# Shaping a minibinder against TsaE

The target is the tRNA threonylcarbamoyladenosine biosynthesis protein TsaE from Spirochaetota: MKITCCNLRTLKRVGFAFISNIILPASIILEGDLGAGKTALIKQMAGFCRLNPDSLTSPTFNIVNQYCGKVKGNRILFNHFDLYRIDEESELLELPLDLYFESNYLNCFEWGKKFEHVISRYSLNLYAIDIKMIEYNHFIMREFTLKKKEKR

The starting design is a 67-residue minibinder: SEEERREKIKKKVLEAVAKFKEKHGLEGDLDFLFVQDEDSESVSVSSSKVSEEDAQRFEDRLNRILQ

Here is the predicted structure of the unmutated complex.
């Protein structure tokens, strides 16, 4: 599924479309340049888990923030990771990763592509969201692509 | 191929949106959403800076591109 938009005001609609097209429990790897909208999209998806989007901050220095939400009346763990500052797999494996995958979860990994193989091993369902900035006649547009990743 | 067709349609839609923004002097004032799913394509357009009639006419033009 691809969605193209002209501004970040439509991001709630993008988040709803993507949440409606994933099977939980799931992990999502988000890729895109700084300022592309990764954290903003994660906040909108968290809103559909009955979290306040404004309560989320990117965990660039502490790697992960955990939130407790609900989907269709059922508890869900929403884990927001930022792997930008992690260079080696061993740094990620120092975390108690099993705890983030124990129950119904939605795990969002900013800059997670470099450790896709680790994330895939822990995840029941794995998706990728790519955010691409496109210029048309001096106007910046954003293209969001959701793909399901096969475990192989 | 179907991917080439989808890419051509996307290109036409985005070019039309960029021209509409330029014509009306819009920068961040246009809410535009173009969705390409496996079996469907859809658009929506709104703005506080143009009349509802002009926004609707433009959306109708975009929907004709999708046909």
């Amino acid at each position: 599924m691809k969605i193209t938009c002209c501004n970040l005001r439509t991001l709630k609609r993008v988040g709803f479309a993507f949440i409606s097209n994933i099977i939980l429990p799931a992990s999502i790897i988000l890729e895109g340049d700084l300022g592309a909208g990764k954290t903003a999209l994660i906040k909108q998806m968290a809103g559909f888990c009955r979290l306040n989007p404004d309560s989320l901050t990117s965990p660039t220095f502490n790697i992960v923030n955990q939130y407790c939400g609900k989907v269709k009346g059922n508890r869900i763990l929403f884990n927001h990771f930022d792997l930008y500052r992690i260079d080696e797999e061993s740094e990620l494996l120092e975390l108690p990763l099993d705890l983030y995958f124990e129950s119904n979860y939605l795990n969002c990994f900013e800059w997670g592509k470099k450790f896709e193989h680790v994330i895939s091993r822990y995840s029941l369902n794995l998706y990728a969201i790519d955010i691409k900035m496109i210029e048309y006649n001096h106007f910046i547009m954003r293209e969001f692509t959701l793909k399901k990743k096969e475990k192989r | 191929s179907e991917e080439e067709r989808r890419e051509k349609i996307k290109k036409k839609v985005l070019e039309a949106v960029a021209k509409f923004k330029e014509k009306h002097g819009l920068e961040g004032d246009l809410d535009f959403l173009f969705v390409q799913d496996e079996d469907s394509e859809s658009v929506s357009v709104s703005s506080s800076k143009v009349s509802e009639e002009d926004a609707q006419r433009f959306e109708d033009r975009l929907n004709r591109i999708l046909q």

The site centres on the target's N-terminal strand, Met1 to Cys5, which pairs with the binder's first strand. To one side, a target helix presents Arg9, Thr10 and Arg13. To the other, the binder's first helix lies against a largely hydrophobic patch formed by the target's Tyr136, Phe139 and Met141. Every structure and binding effect described here comes from computation, not measurement.

Each mutant is built on the current lead, the best design so far, and compared with it.

## The paired strands

The mutant carrying E22Y and L33E ranks far lower than the starting design. In the binder's strand, Leu33 packs against the target's Ile3 and Arg13, whereas Glu33 leaves Ile3 and lies against Thr10 and Arg13. Tyr22, like the glutamate it replaces, only grazes the target's Phe139. Binder residues Phe34 and Asp37 also lose packing, so a charge at this hydrophobic spot may unsettle the strand.

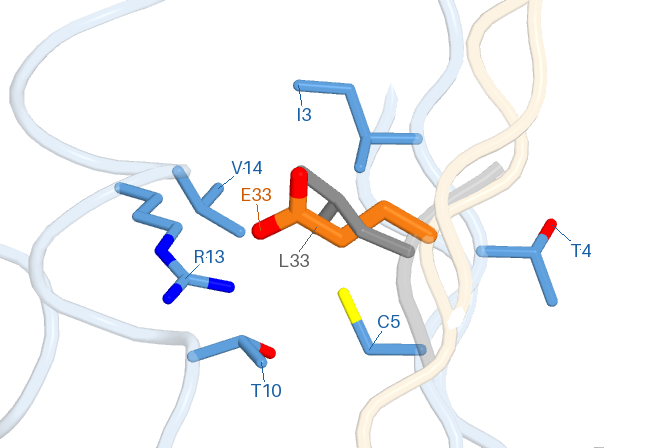
L33E near the target's Ile3, Thr10 and Arg13, with the old side chain gray, the new one orange and target residues blue. Here and below, any dashes link polar atoms that lie close in one sampled model; the description keeps to bonds found in a majority of the models.

Together, L33F and V35K are predicted to be neutral. Phe33 keeps leucine's contacts and adds the target's Val14. Lys35 holds on to the target's Ile3 and reaches Met1, presumably through its hydrocarbon stem. The extra contacts bring no net gain.

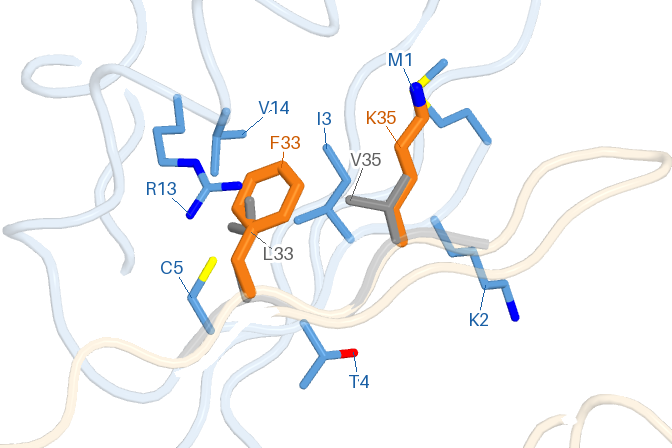
L33F and V35K beside the target's Met1, Ile3, Arg13 and Val14.

G28N with V35I is predicted to improve binding, and this mutant becomes the current lead. Isoleucine keeps valine's strand-friendly branching and extends its packing from the target's Ile3 to Met1. In the binder's loop, Asn28 retains glycine's backbone hydrogen bond to the target's Arg9. Fuller hydrophobic packing is a plausible cause, though either substitution could contribute.

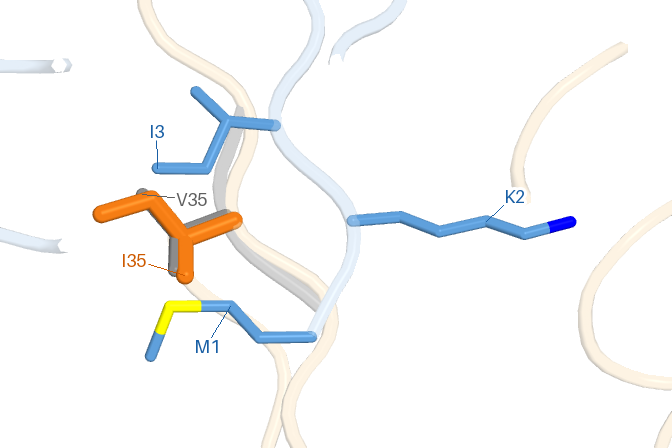
V35I beside the target's Met1, Lys2 and Ile3.

Combining E15F and Q36G is predicted to be strongly deleterious, and the complex cannot be modelled reliably. In the lead, Glu15 rests on the target's Tyr136, and Gln36 bonds backbone to backbone with the target's Lys2. Glycine could still make that bond, but its flexibility may fray the strand.

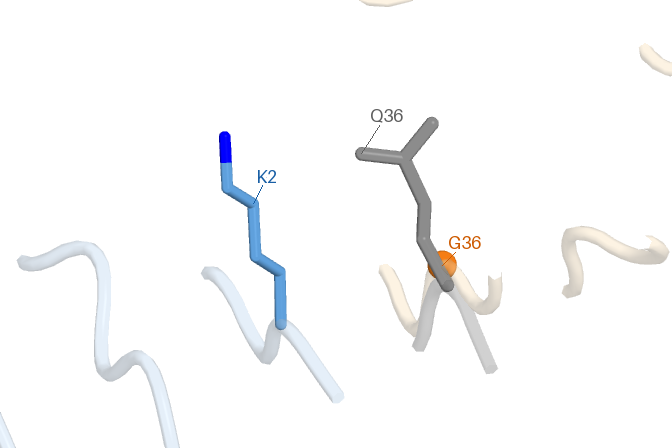
Q36G opposite the target's Lys2.

## The binder's first helix and the Arg9 flank

K10V paired with D31Y ranks far below the current lead. Val10 cannot replace the salt bridge from the binder's Lys10 to the target's Glu143. Tyr31 gives up aspartate's salt bridge to the target's Arg9 and hydrogen bond to Asn7, bonding to Arg13 instead. Losing charge pairs on both flanks probably outweighs that new bond.

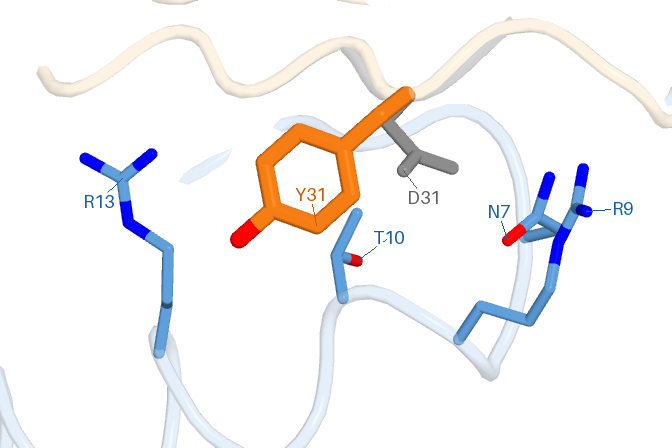
D31Y among the target's Asn7, Arg9, Thr10 and Arg13.

With L14W as its partner, D31Y gives a mutant predicted to impair binding severely. Leu14 nestles among the target's Thr4, Tyr136 and Met141. Tryptophan gains a hydrogen bond to Thr4 and reaches Ile134 but leaves Met141, and the binder's Glu15 and Ala18 lose contacts, suggesting that its bulk shifts the helix. Tyr31 touches only the target's Thr10, so the missing Arg9 salt bridge may also be responsible.

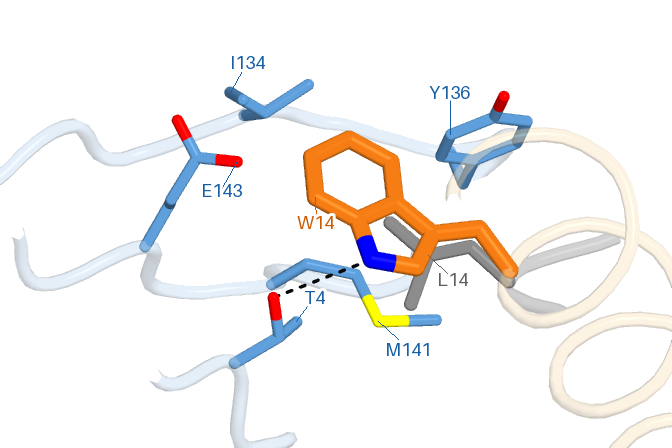
L14W among the target's Thr4, Ile134, Tyr136 and Met141.

The E22W and F34K mutant ranks much lower, with no dependable binding arrangement. In the lead, Glu22 merely brushes the target's Phe139, while Phe34 both packs against Thr4 and bonds to its backbone. A lysine in the middle of the paired strands may be costly, as may a large ring at position 22.

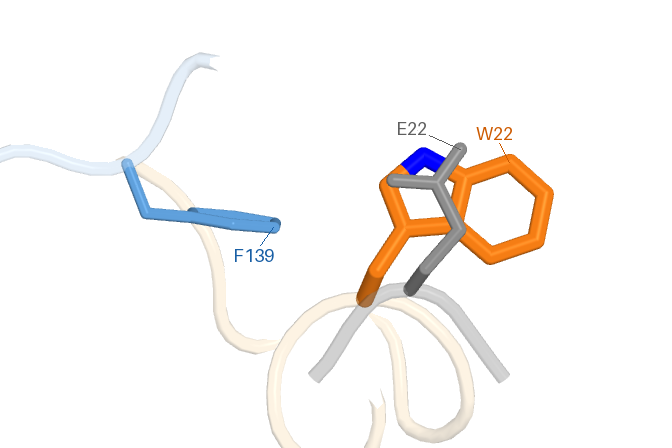
E22W near the target's Phe139, with the mutant laid onto the earlier design's pose.

K21M plus E27G is predicted to be beneficial, so both substitutions join the current lead. Methionine keeps lysine's contact with the target's Phe139 and adds Cys6, bringing an uncharged, flexible chain to a nonpolar surface. Position 27 hardly meets the target before or after, but the loop's contacts rearrange. The binder's Asn28 trades its bond to the target's Arg9 for hydrogen bonds to the backbones of Cys6 and Ile140. The binder's Asp29 gains a salt bridge to Arg9, while Asp31 lets go of the target's Asn7 and Thr10. Glycine may permit this reseating, although its share cannot be separated from methionine's.

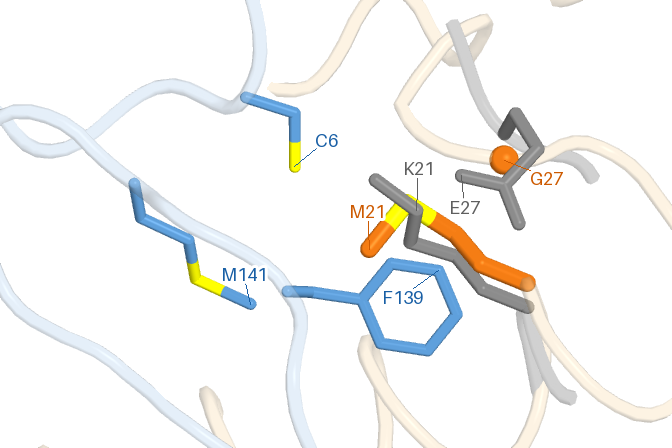
K21M and E27G near the target's Cys6, Phe139 and Met141.

## Around the target's Thr4

F34L with E59L ranks level with the current lead. Leu34 preserves the backbone pairing with the target's Thr4 but loses the ring's packing. Position 59, in the binder's second helix, makes no lasting target contact with either side chain.

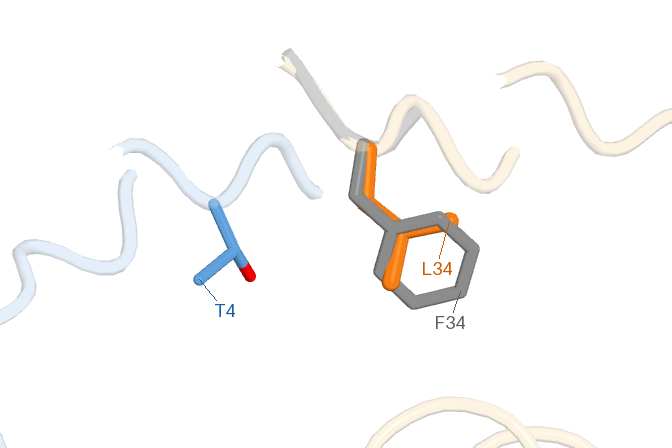
F34L opposite the target's Thr4.

Alongside E15D, F34L again yields a mutant predicted to be neutral. Where Glu15 skims the target's Tyr136, the shorter Asp15 hydrogen-bonds to Asn137. Leu34 behaves as before, suggesting that position 34 can do without an aromatic ring if it stays hydrophobic and paired.

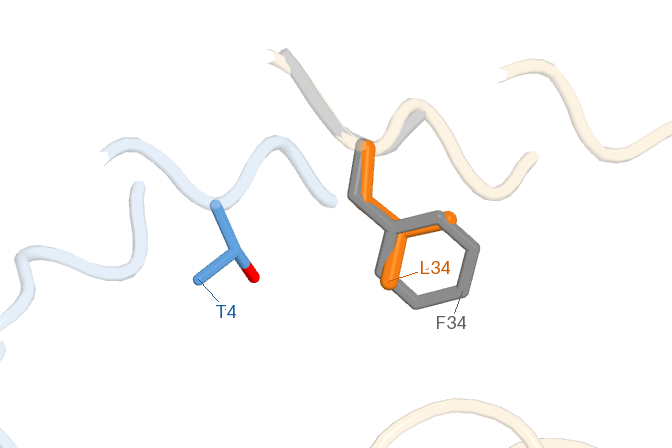
F34L and the target's Thr4, in the mutant that also carries E15D.

## The Tyr136 and Phe139 patch

R6Q and A18V together leave predicted binding essentially unchanged. Neither arginine nor glutamine at binder position 6 engages the target consistently. Ala18 sits against the target's Tyr136, Asn137 and Phe139, and the larger valine keeps just the two aromatic contacts.

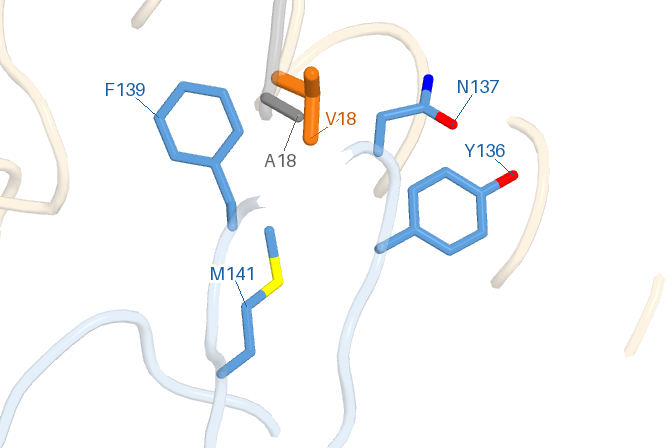
A18V against the target's Tyr136, Asn137, Phe139 and Met141.

The pairing of E15D with E59L is also predicted to be neutral. Here Asp15 rests on the target's Tyr136 without bonding to Asn137, so that hydrogen bond looks incidental. Leu59 again stays clear of the interface.

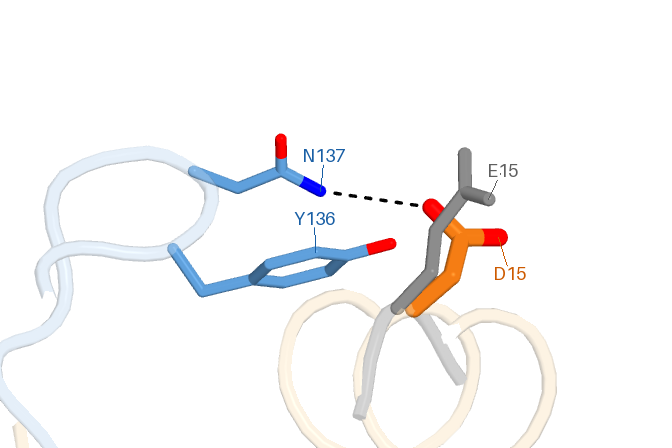
E15D beside the target's Tyr136 and Asn137.

A mutant with A18V and D37Q ranks about the same as the current lead. Val18 keeps all of alanine's contacts. At the end of the binder's strand, Gln37 still packs on the target's Met1 and adds a hydrogen bond to Asn21. Such a peripheral bond may earn little because water competes for it.

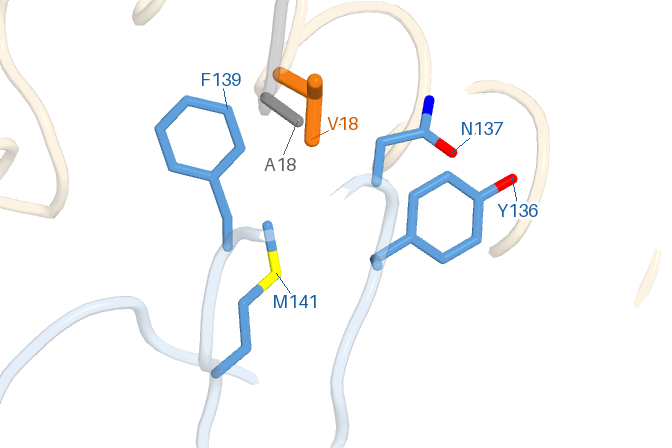
A18V near the target's Tyr136, Asn137 and Phe139, in the mutant that also carries D37Q.

A18V combined with E22K makes no appreciable difference to the ranking. Val18 now touches only the target's Phe139, and Lys22 lies against that ring as Glu22 does in the lead, so the sign of this charge seems unimportant. As in every Val18 mutant, the binder's Val17 loses the target's Met141 with no evident net cost.

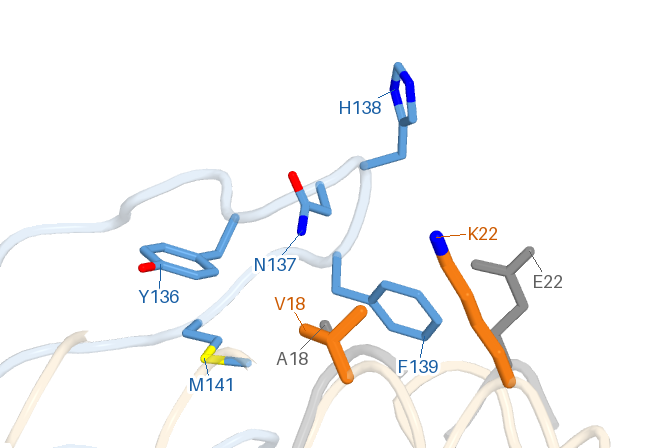
A18V and E22K near the target's Tyr136, Asn137 and Phe139.

A18P with L30M is predicted to impair binding greatly. Pro18 still meets the target's Tyr136 and Phe139, exchanging Asn137 for Met141, and Met30 keeps leucine's backbone bond to the target's Asn7. However, the binder's Asn28 loses its bonds to the target's Cys6, Asn7 and Ile140. Proline lacks the amide hydrogen a helix needs, so it may distort the helix and displace the following loop, though Met30 could contribute.

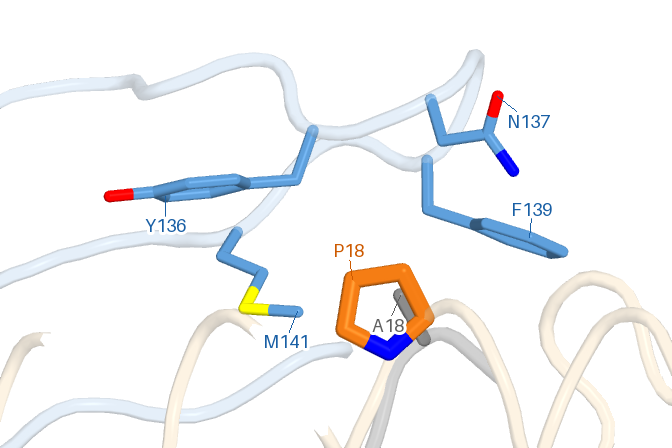
A18P against the target's Tyr136, Asn137, Phe139 and Met141.

## The charged flanks and the strand between them

The K10R and D31S mutant ranks lower than the current lead. Arg10 reproduces lysine's salt bridge to the target's Glu143, along with its unfavorable closeness to Lys2. Ser31 loses the salt bridge to the target's Arg9 and scarcely reaches Thr10. That loss is the likelier cause, consistent with both D31Y mutants, although position 31 never changes alone.

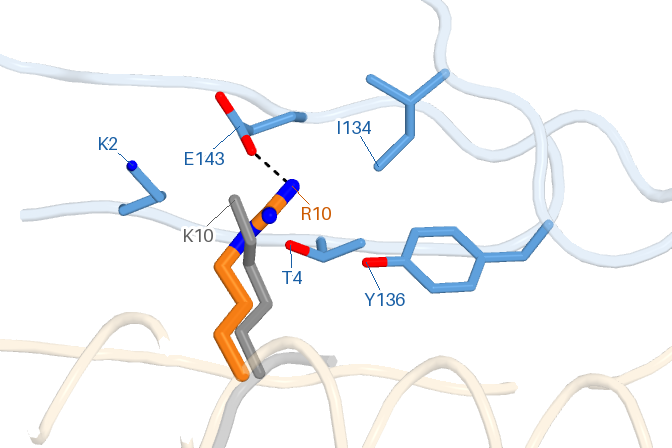
K10R near the target's Lys2 and Glu143.

F32S together with I35W is predicted to be highly deleterious, and no credible complex emerges. In the lead, Phe32 covers the target's Cys5 and Cys6, while Ile35 packs on Ile3. Serine would remove much hydrophobic surface, and tryptophan may crowd the paired strands.

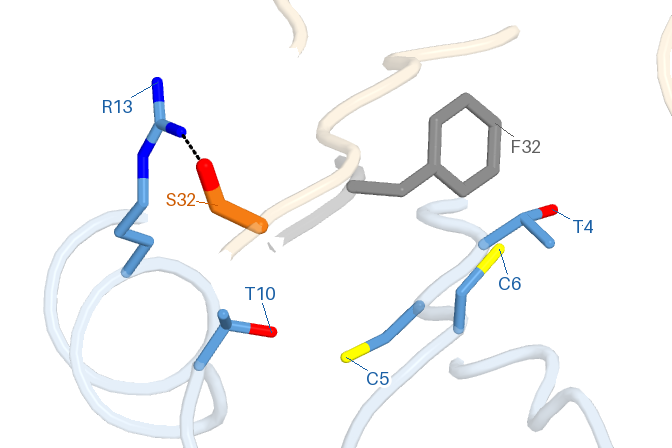
F32S near the target's Thr4, Cys5 and Cys6.

## What the target asks of a binder

The best design overall carries K21M, E27G, G28N and V35I: SEEERREKIKKKVLEAVAKFMEKHGLGNDLDFLFIQDEDSESVSVSSSKVSEEDAQRFEDRLNRILQ

It ranks far higher than the starting design, and its interface is predicted with confidence.

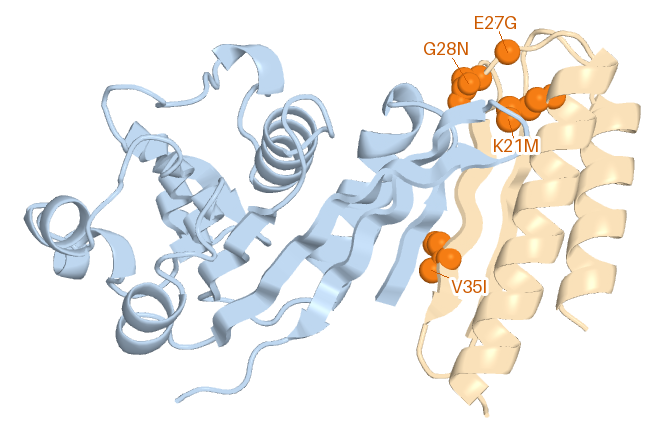
The whole final complex, with the target pale blue, the binder pale orange and side chains that differ from the start as orange spheres.

The predictions favor a binder strand that pairs through positions 34 and 36 with the target's Thr4 and Lys2. They favor hydrophobic side chains along it: phenylalanine at 32, leucine or phenylalanine at 33 and 34, and isoleucine at 35. On the binder's helix, leucine at 14, alanine or valine at 18 and methionine at 21 suit the target's Tyr136, Phe139 and Met141 patch.

Around this core, the models prefer a positive residue at binder position 10 for the target's Glu143, and aspartates at 29 and 31 for its Arg9. A loop with Gly27 and Asn28 supplies hydrogen bonds to the target's backbone.

The changes to avoid come from paired substitutions, so each is an inference. They include removing the binder's Asp31, putting charge at 33 or 34, and placing serine at 32, glycine at 36 or proline in the helix. Large aromatic rings at 14, 15, 22 or 35 likewise appear only in mutants that rank far lower.